A surface that mixes oily side chains with charged ones asks two things of a binder: to cover nonpolar area, and to find partners for the polar groups it takes out of water. The site on this UTRA domain-containing protein from Actinomycetes poses that problem across helices, loops and a little strand.

Target sequence: MIPESWREHRRDDDNELLGYIDELDGRFQARTLFGFPLGKAGDETIAEHLLDSLGLSYLAERWLLTIDGRDDPITVQIAETNPEVVTLRSVDYGYEGDYGTPFTLVVPASPSQLRPERPIA

Starting nanobody: QVKLEESGGGLVQAGGSLRLSCAASGRTDSILLMGWFRQTPGKERELVAAINWRSGRPHYADSVKGRFTISRDNAKSTVYLQMNSLKPEDTAVYYCAAFLSIDQDFYWGPGTQVTVSS

Predicted structure:
Amino acid sequence: MIPESWREHRRDDDNELLGYIDELDGRFQARTLFGFPLGKAGDETIAEHLLDSLGLSYLAERWLLTIDGRDDPITVQIAETNPEVVTLRSVDYGYEGDYGTPFTLVVPASPSQLRPERPIA
Amino acid sequence: QVKLEESGGGLVQAGGSLRLSCAASGRTDSILLMGWFRQTPGKERELVAAINWRSGRPHYADSVKGRFTISRDNAKSTVYLQMNSLKPEDTAVYYCAAFLSIDQDFYWGPGTQVTVSS
């Protein structure tokens, strides 16, 4: 469940829910629809503008899912998200299960279990 | 890492125009956003404009809407800020910024001074 203390942040022109703003001790953390922290906690206006500028494009990025019993994470895409769960689908040809195998995580998803795929430096 | 290099700042009279450029080099294939922030002494940095690198959709601070235009050239990993109808309150150091990873902070350029005289 999305914490009640997290403020919804919506785009002004179409009222689209983009994510949340989480305040702690005067610092503000932008968060995705499934609670993953966007950027670093800091100034409120920067957190709001990050959500406005990024929109929902983070949903189209690739993510890495860690599951029990497997050393390597699985490359996934976000299929669906609501305040209670996020549904992922495998897009990893190296995963022993079928391409498109669904996974479900409780929201907010743990950063240790679901994290953005990063390009090789 | 990404390296950001700004150009185009300077001194201009109120009502004038300047065009800022910022070229990114390094890990440019992962850019999600690019844009500009500005800072005056004693204040925190504030967003001026940003562009979603994938979609090309711009976002502007209210104080610059209708006067500033952000644009991009993905092939050159370069973002531009056309600043028209400049006002003395636009005087600031302008920092190019890039957002590459959802879980990290912005990368920043060294900044370029824009001074608008009345």

All structures and effects described here are predictions, untested by experiment. Numbering is sequential along each chain rather than by an antibody scheme. Each round mutates the baseline, the best binder so far, and only an improvement is carried forward.

## Round 1: R54Y

Binder R54, in CDR2, forms a salt bridge with target E61. On the matter of R54Y, predicted binding suffers greatly. No reliable pose emerges, perhaps partly because neutral tyrosine cannot replace the charge pair.

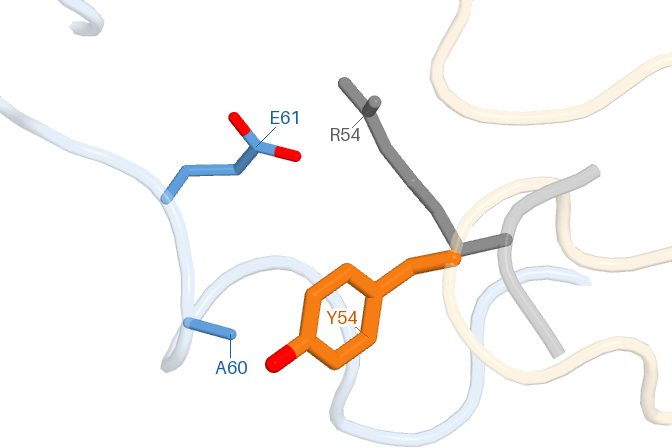
R54Y near target A60 and E61, with the old side chain gray, the new one orange and target residues blue. In every panel, a dashed line is a polar contact in that particular model; the description keeps to bonds found in a majority of the models.

## Round 2: F99W, S101T, I102T

In the binder's CDR3, F99 touches target G39 and L50, while S101 has no steady partner. I102 nestles among target F36, L38, Y58, W63 and P116, hydrogen-bonding backbone to backbone with G39. For predicted binding, these mutations are very harmful. The pose becomes uncertain; polar threonine may suit that hydrophobic patch poorly, though no mutation is isolated.

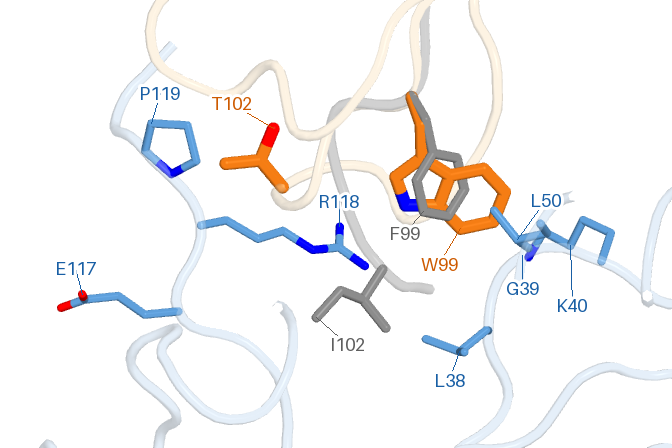
I102T and F99W on the earlier pose, near target L38, G39, L50 and R118.

## Round 3: S30E, R57Y, I102G

Binder S30, in CDR1, touches target P119; R57, in CDR2, pairs with target D13 beside like-charged R11; I102 occupies the hydrophobic patch. The combination is likely to be highly detrimental to binding. No convincing pose remains, plausibly because a salt bridge and a nonpolar anchor disappear together.

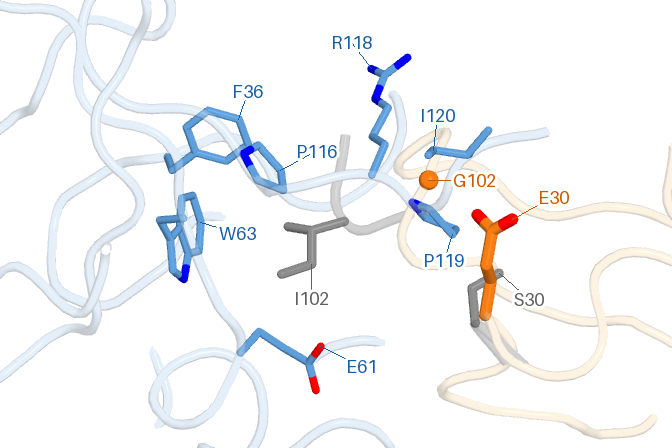
I102G and S30E on the earlier pose, near target F36, W63, P116 and P119.

## Round 4: L32G

Binder L32, in CDR1, rests against target E61. With L32G, computed binding suffers severely. Glycine only grazes target A121, the pose shifts, and binder N52 loses its bond to target S53. Binder R54 and D62 approach like charges, target R118 and D12 respectively, suggesting that leucine helps orient this baseline.

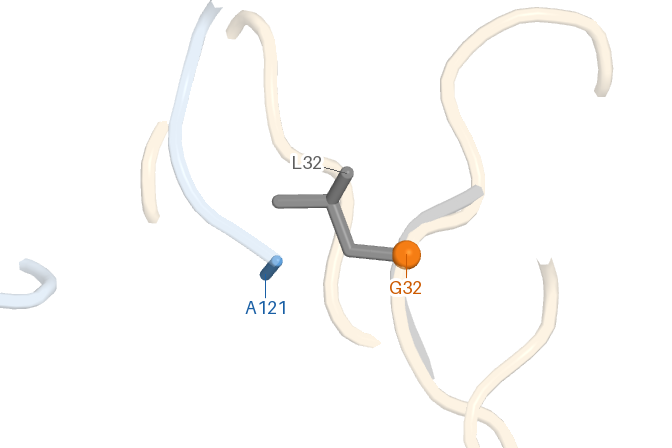
L32G near target A121, with the old binder laid onto the new pose.

## Round 5: R57P, I102L

Binder R57 pairs with target D13, and I102 sits in the hydrophobic patch. For modelled binding, the pair is very harmful. No dependable pose results. Proline removes a charge and constrains the backbone, while leucine branches differently from isoleucine; either could be responsible.

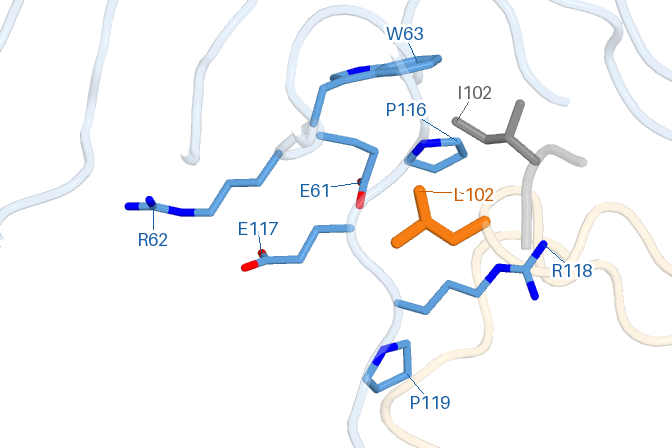
I102L on the earlier pose, near target W63, P116 and R118.

## Round 6: L33I, N52V

Binder L33, in CDR1, lies against the target's helical S53 and L54. N52, in CDR2, hydrogen-bonds to their backbone and to target S57. Relative to the baseline, these mutations are likely to be strongly detrimental. The pose is unresolved, possibly because valine's side chain cannot form hydrogen bonds.

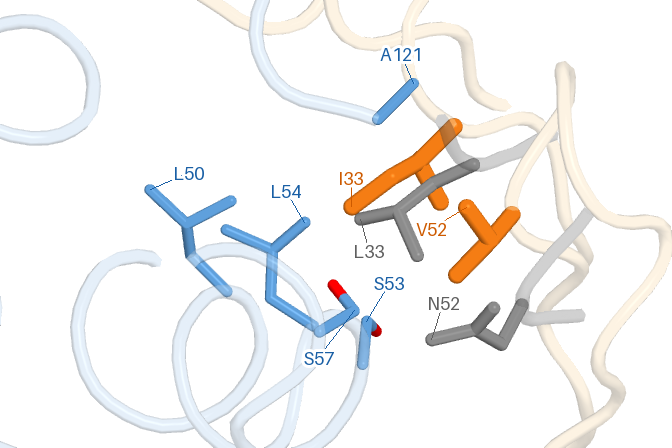
L33I and N52V near target L50, S53, L54 and S57.

## Round 7: R27Q, L33F, R54S

Binder R27, in CDR1, touches target A121, L33 meets the target helix, and R54 pairs with target E61. On the matter of this trio, predicted binding suffers heavily. The binder finds no clear placement. Losing the salt bridge may contribute, but the three effects cannot be separated.

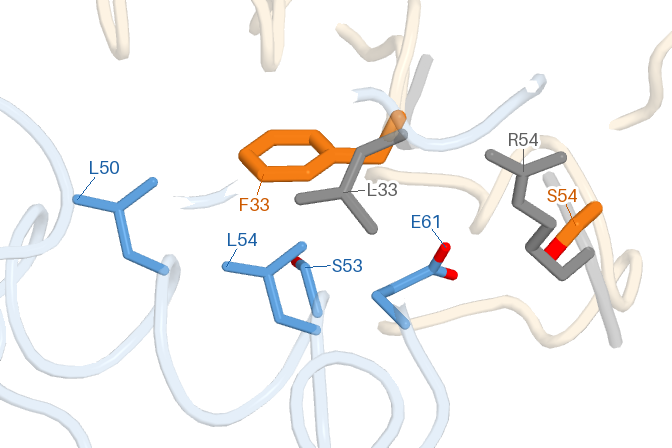
L33F and R54S near target L50, S53, L54 and E61.

## Round 8: S30N

Binder S30 leans on target P119. For predicted binding, S30N is inconsequential, and serine stays. Asparagine keeps the contact, although binder L32 loses target E61. Either small polar side chain seems adequate here.

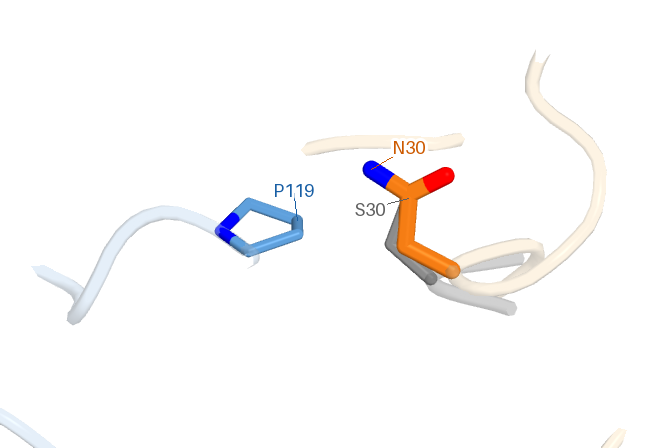
S30N beside target P119.

## Round 9: R57H, H59V, Q104N

Binder R57 pairs with target D13; H59, in CDR2, hydrogen-bonds to target H49 and touches D52; Q104, in CDR3, skims target G39, K40 and R118. The set is likely detrimental to binding. H57 has no steady partner, and V59 only brushes target D52 and S53. N104 touches target L38 and bonds to the P37 and G39 backbone, apparently too little to offset the losses.

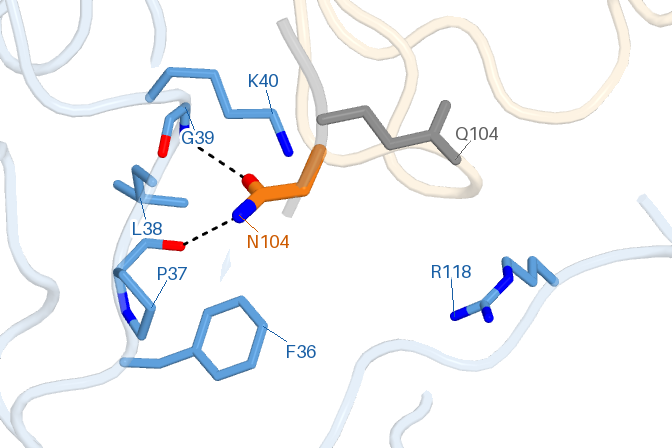
Q104N near target P37, L38 and G39.

## Round 10: N52H

Binder N52 hydrogen-bonds to target S53, L54 and S57. With N52H, modelled binding suffers greatly. No trustworthy pose is found. Histidine can also form hydrogen bonds, so the amide's size and geometry probably matter.

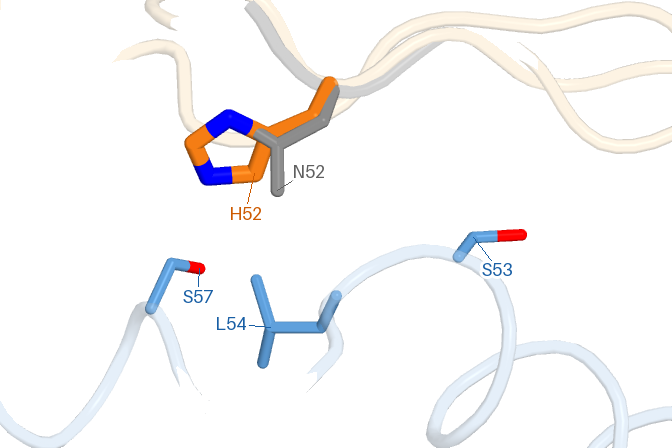
N52H on the earlier pose, near target S53, L54 and S57.

## Round 11: I102L, D103G

Binder I102 fills the hydrophobic patch. Neighboring D103 touches target F36 and P116, bonds through its backbone to K40, and pairs with R118. For computed binding, these mutations are very harmful. The pose is undetermined; altered packing, a lost salt bridge and a looser loop are all possible causes.

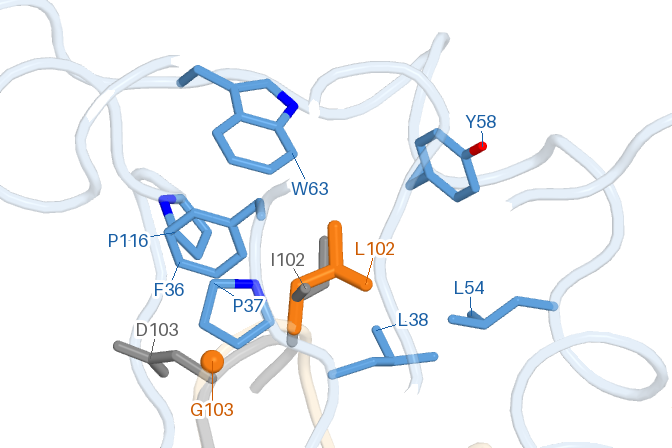
I102L and D103G near target F36, L38, Y58, W63 and P116.

## Round 12: L33F, A50T

Binder L33 contacts target S53 and L54, while A50, in CDR2, scarcely reaches S53. The pair is likely beneficial for binding, and both mutations enter the baseline. F33 extends to target L50 and T50 hydrogen-bonds to target S53, though binder F37 loses target I46. Broader coverage of the helix, the added bond, or both could explain the gain.

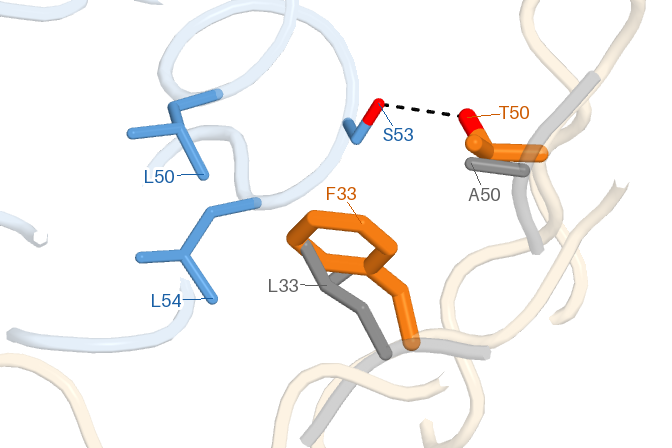
L33F and A50T against target L50, S53 and L54.

## Round 13: R27Q, S101W, I102F

Binder R27 now grazes target P119 to A121, S101 brushes target R118, and I102 holds the hydrophobic patch. On the matter of these mutations, predicted binding improves, and all three are kept.

The pose shifts and CDR3 redistributes its contacts. W101 lies against target Y58, E61, W63 and P116 and bonds to the R62 backbone. F102 moves to target E117, R118 and P119, binder Q104 takes over bonding to target G39, and Q27 remains marginal. The two aromatic side chains plausibly cover more surface, though no single mutation can be credited.

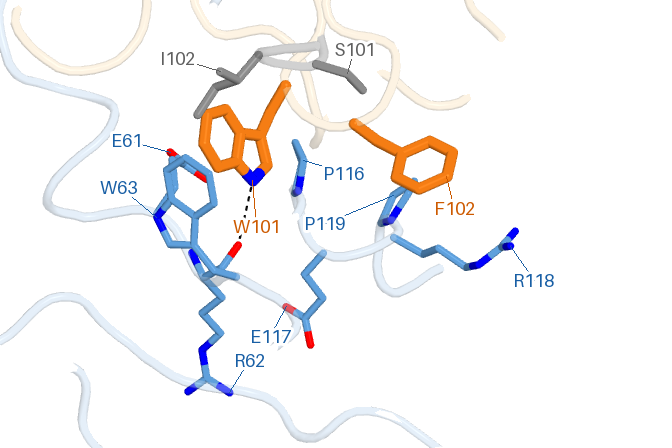
I102F and S101W near target W63 and P116 to P119, with the old binder laid onto the new pose.

## Round 14: D29A, R57E, Q104Y

Binder D29, in CDR1, skims target I120 and A121; R57 pairs with target D13; Q104 contacts target L38, G39 and P116. For predicted binding, the set is very harmful. Y104 meets target F36 and P116 and bonds to G39, but A29 and E57 lack steady partners, and binder N52 loses its bonds to the target backbone. A loosened CDR2 may be the main cost.

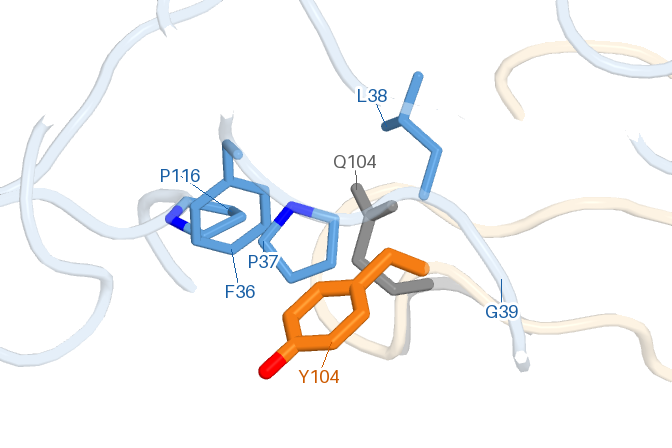
Q104Y near target F36, G39 and P116.

## Round 15: S30V, R54K

Binder S30 lightly touches target P119, and R54 pairs with target E61. Relative to the baseline, these mutations are likely detrimental. Yet valine settles against P119 and lysine preserves the salt bridge, so the contacts do not explain the decline.

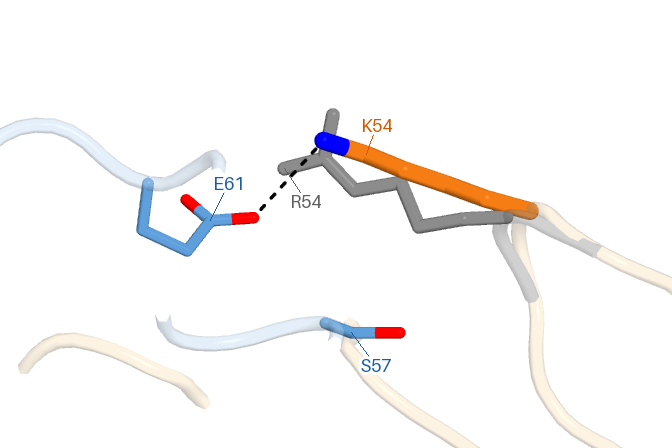
R54K near target S57 and E61.

## Round 16: F99I

Binder F99 spans target G39, L50 and L54. With F99I, computed binding suffers severely. No credible pose survives, suggesting that the smaller, branched side chain cannot bridge loop and helix as the flat ring does.

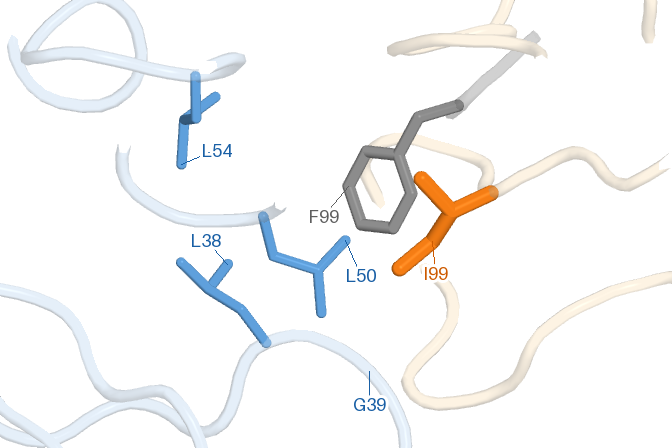
F99I near target L38, G39, L50 and L54.

## Round 17: F102R

Binder F102 lies along target E117, R118 and P119. For modelled binding, F102R is harmful. Arginine retains P119 but brings positive charge close to R118, and binder W101, Q104 and D105 each lose some contact. Repulsion and poorer packing are plausible causes.

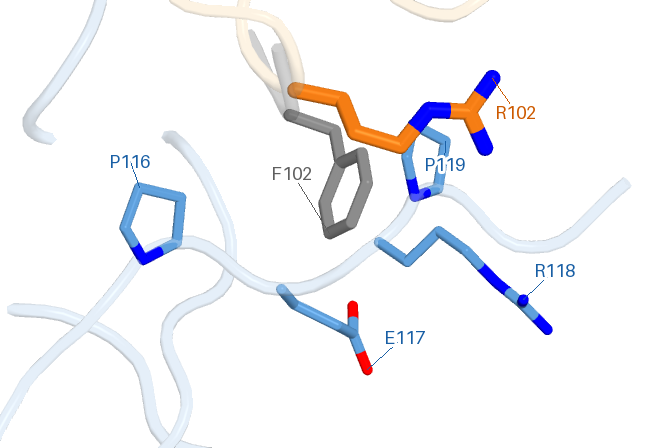
F102R beside target P116 to P119.

## Round 18: H59E, Q104L

Binder H59 engages target H49 and D52, while Q104 contacts target L38, G39 and P116. The pair is likely neutral for binding, and the baseline stands. L104 adds target F36 and W63 and bonds to G39 through its backbone, whereas E59 loses target H49 and sits against like-charged D52. A hydrophobic gain may cancel an electrostatic cost.

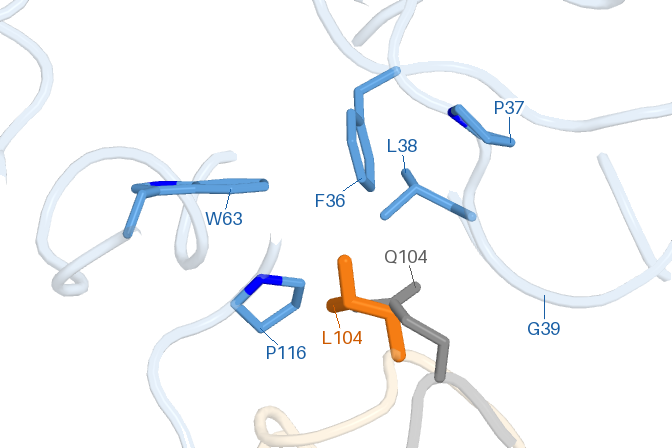
Q104L among target F36, L38, G39, W63 and P116.

## Round 19: L32G

Binder L32 now touches target L54 and E61. On the matter of L32G, predicted binding improves, and the mutation is kept. Glycine only grazes L54, but binder F33, F37 and R54 pick up contact with target L50, H49 and A60 respectively, while binder H59 and W101 lose their hydrogen bonds.

The same mutation is very costly in round 4. Perhaps, with W101 now beside target E61, leucine is no longer needed for orientation and its removal lets neighbors settle closer.

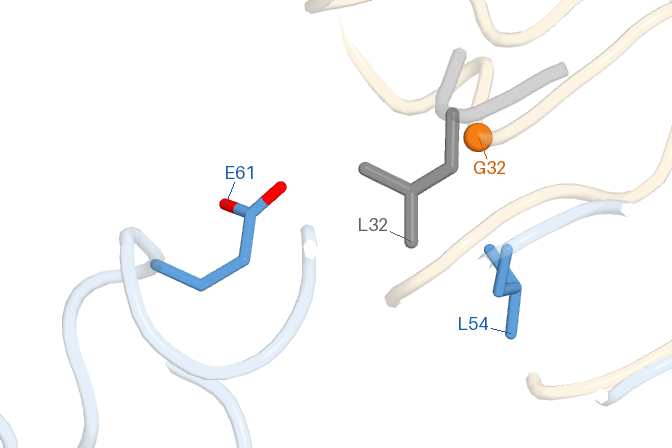
L32G near target L54 and E61.

## What this target asks of a binder

The best design carries R27Q, L32G, L33F, A50T, S101W and I102F, and is predicted to bind far better than the start, with a confidently modelled interface.

Final sequence: QVKLEESGGGLVQAGGSLRLSCAASGQTDSIGFMGWFRQTPGKERELVATINWRSGRPHYADSVKGRFTISRDNAKSTVYLQMNSLKPEDTAVYYCAAFLWFDQDFYWGPGTQVTVSS

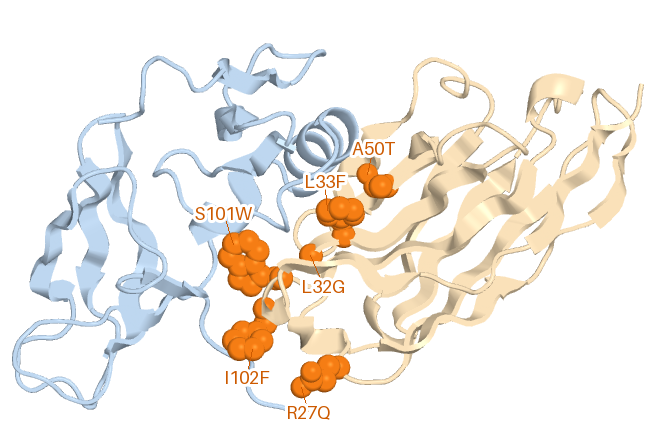
The final complex, with the target pale blue, the binder pale orange and side chains that differ from the start as orange spheres.

The predictions favor aromatic coverage: binder F33 and F99 against target L50 and L54, W101 in the patch around target Y58 and W63, and F102 along target P116 to P119. They also favor closely fitted polar partners, with binder T50 and N52 hydrogen-bonding to the target around S53, position 104 bonding to target G39, and arginines at 54 and 57 pairing with target E61 and D13.

They disfavor histidine at binder position 52, tyrosine at 54, isoleucine at 99 and arginine at 102, and every tested combination that removes R54 or R57. Glycine at 32 is favored only in the remodelled interface, so a mutation's predicted value must be judged in the binder that carries it.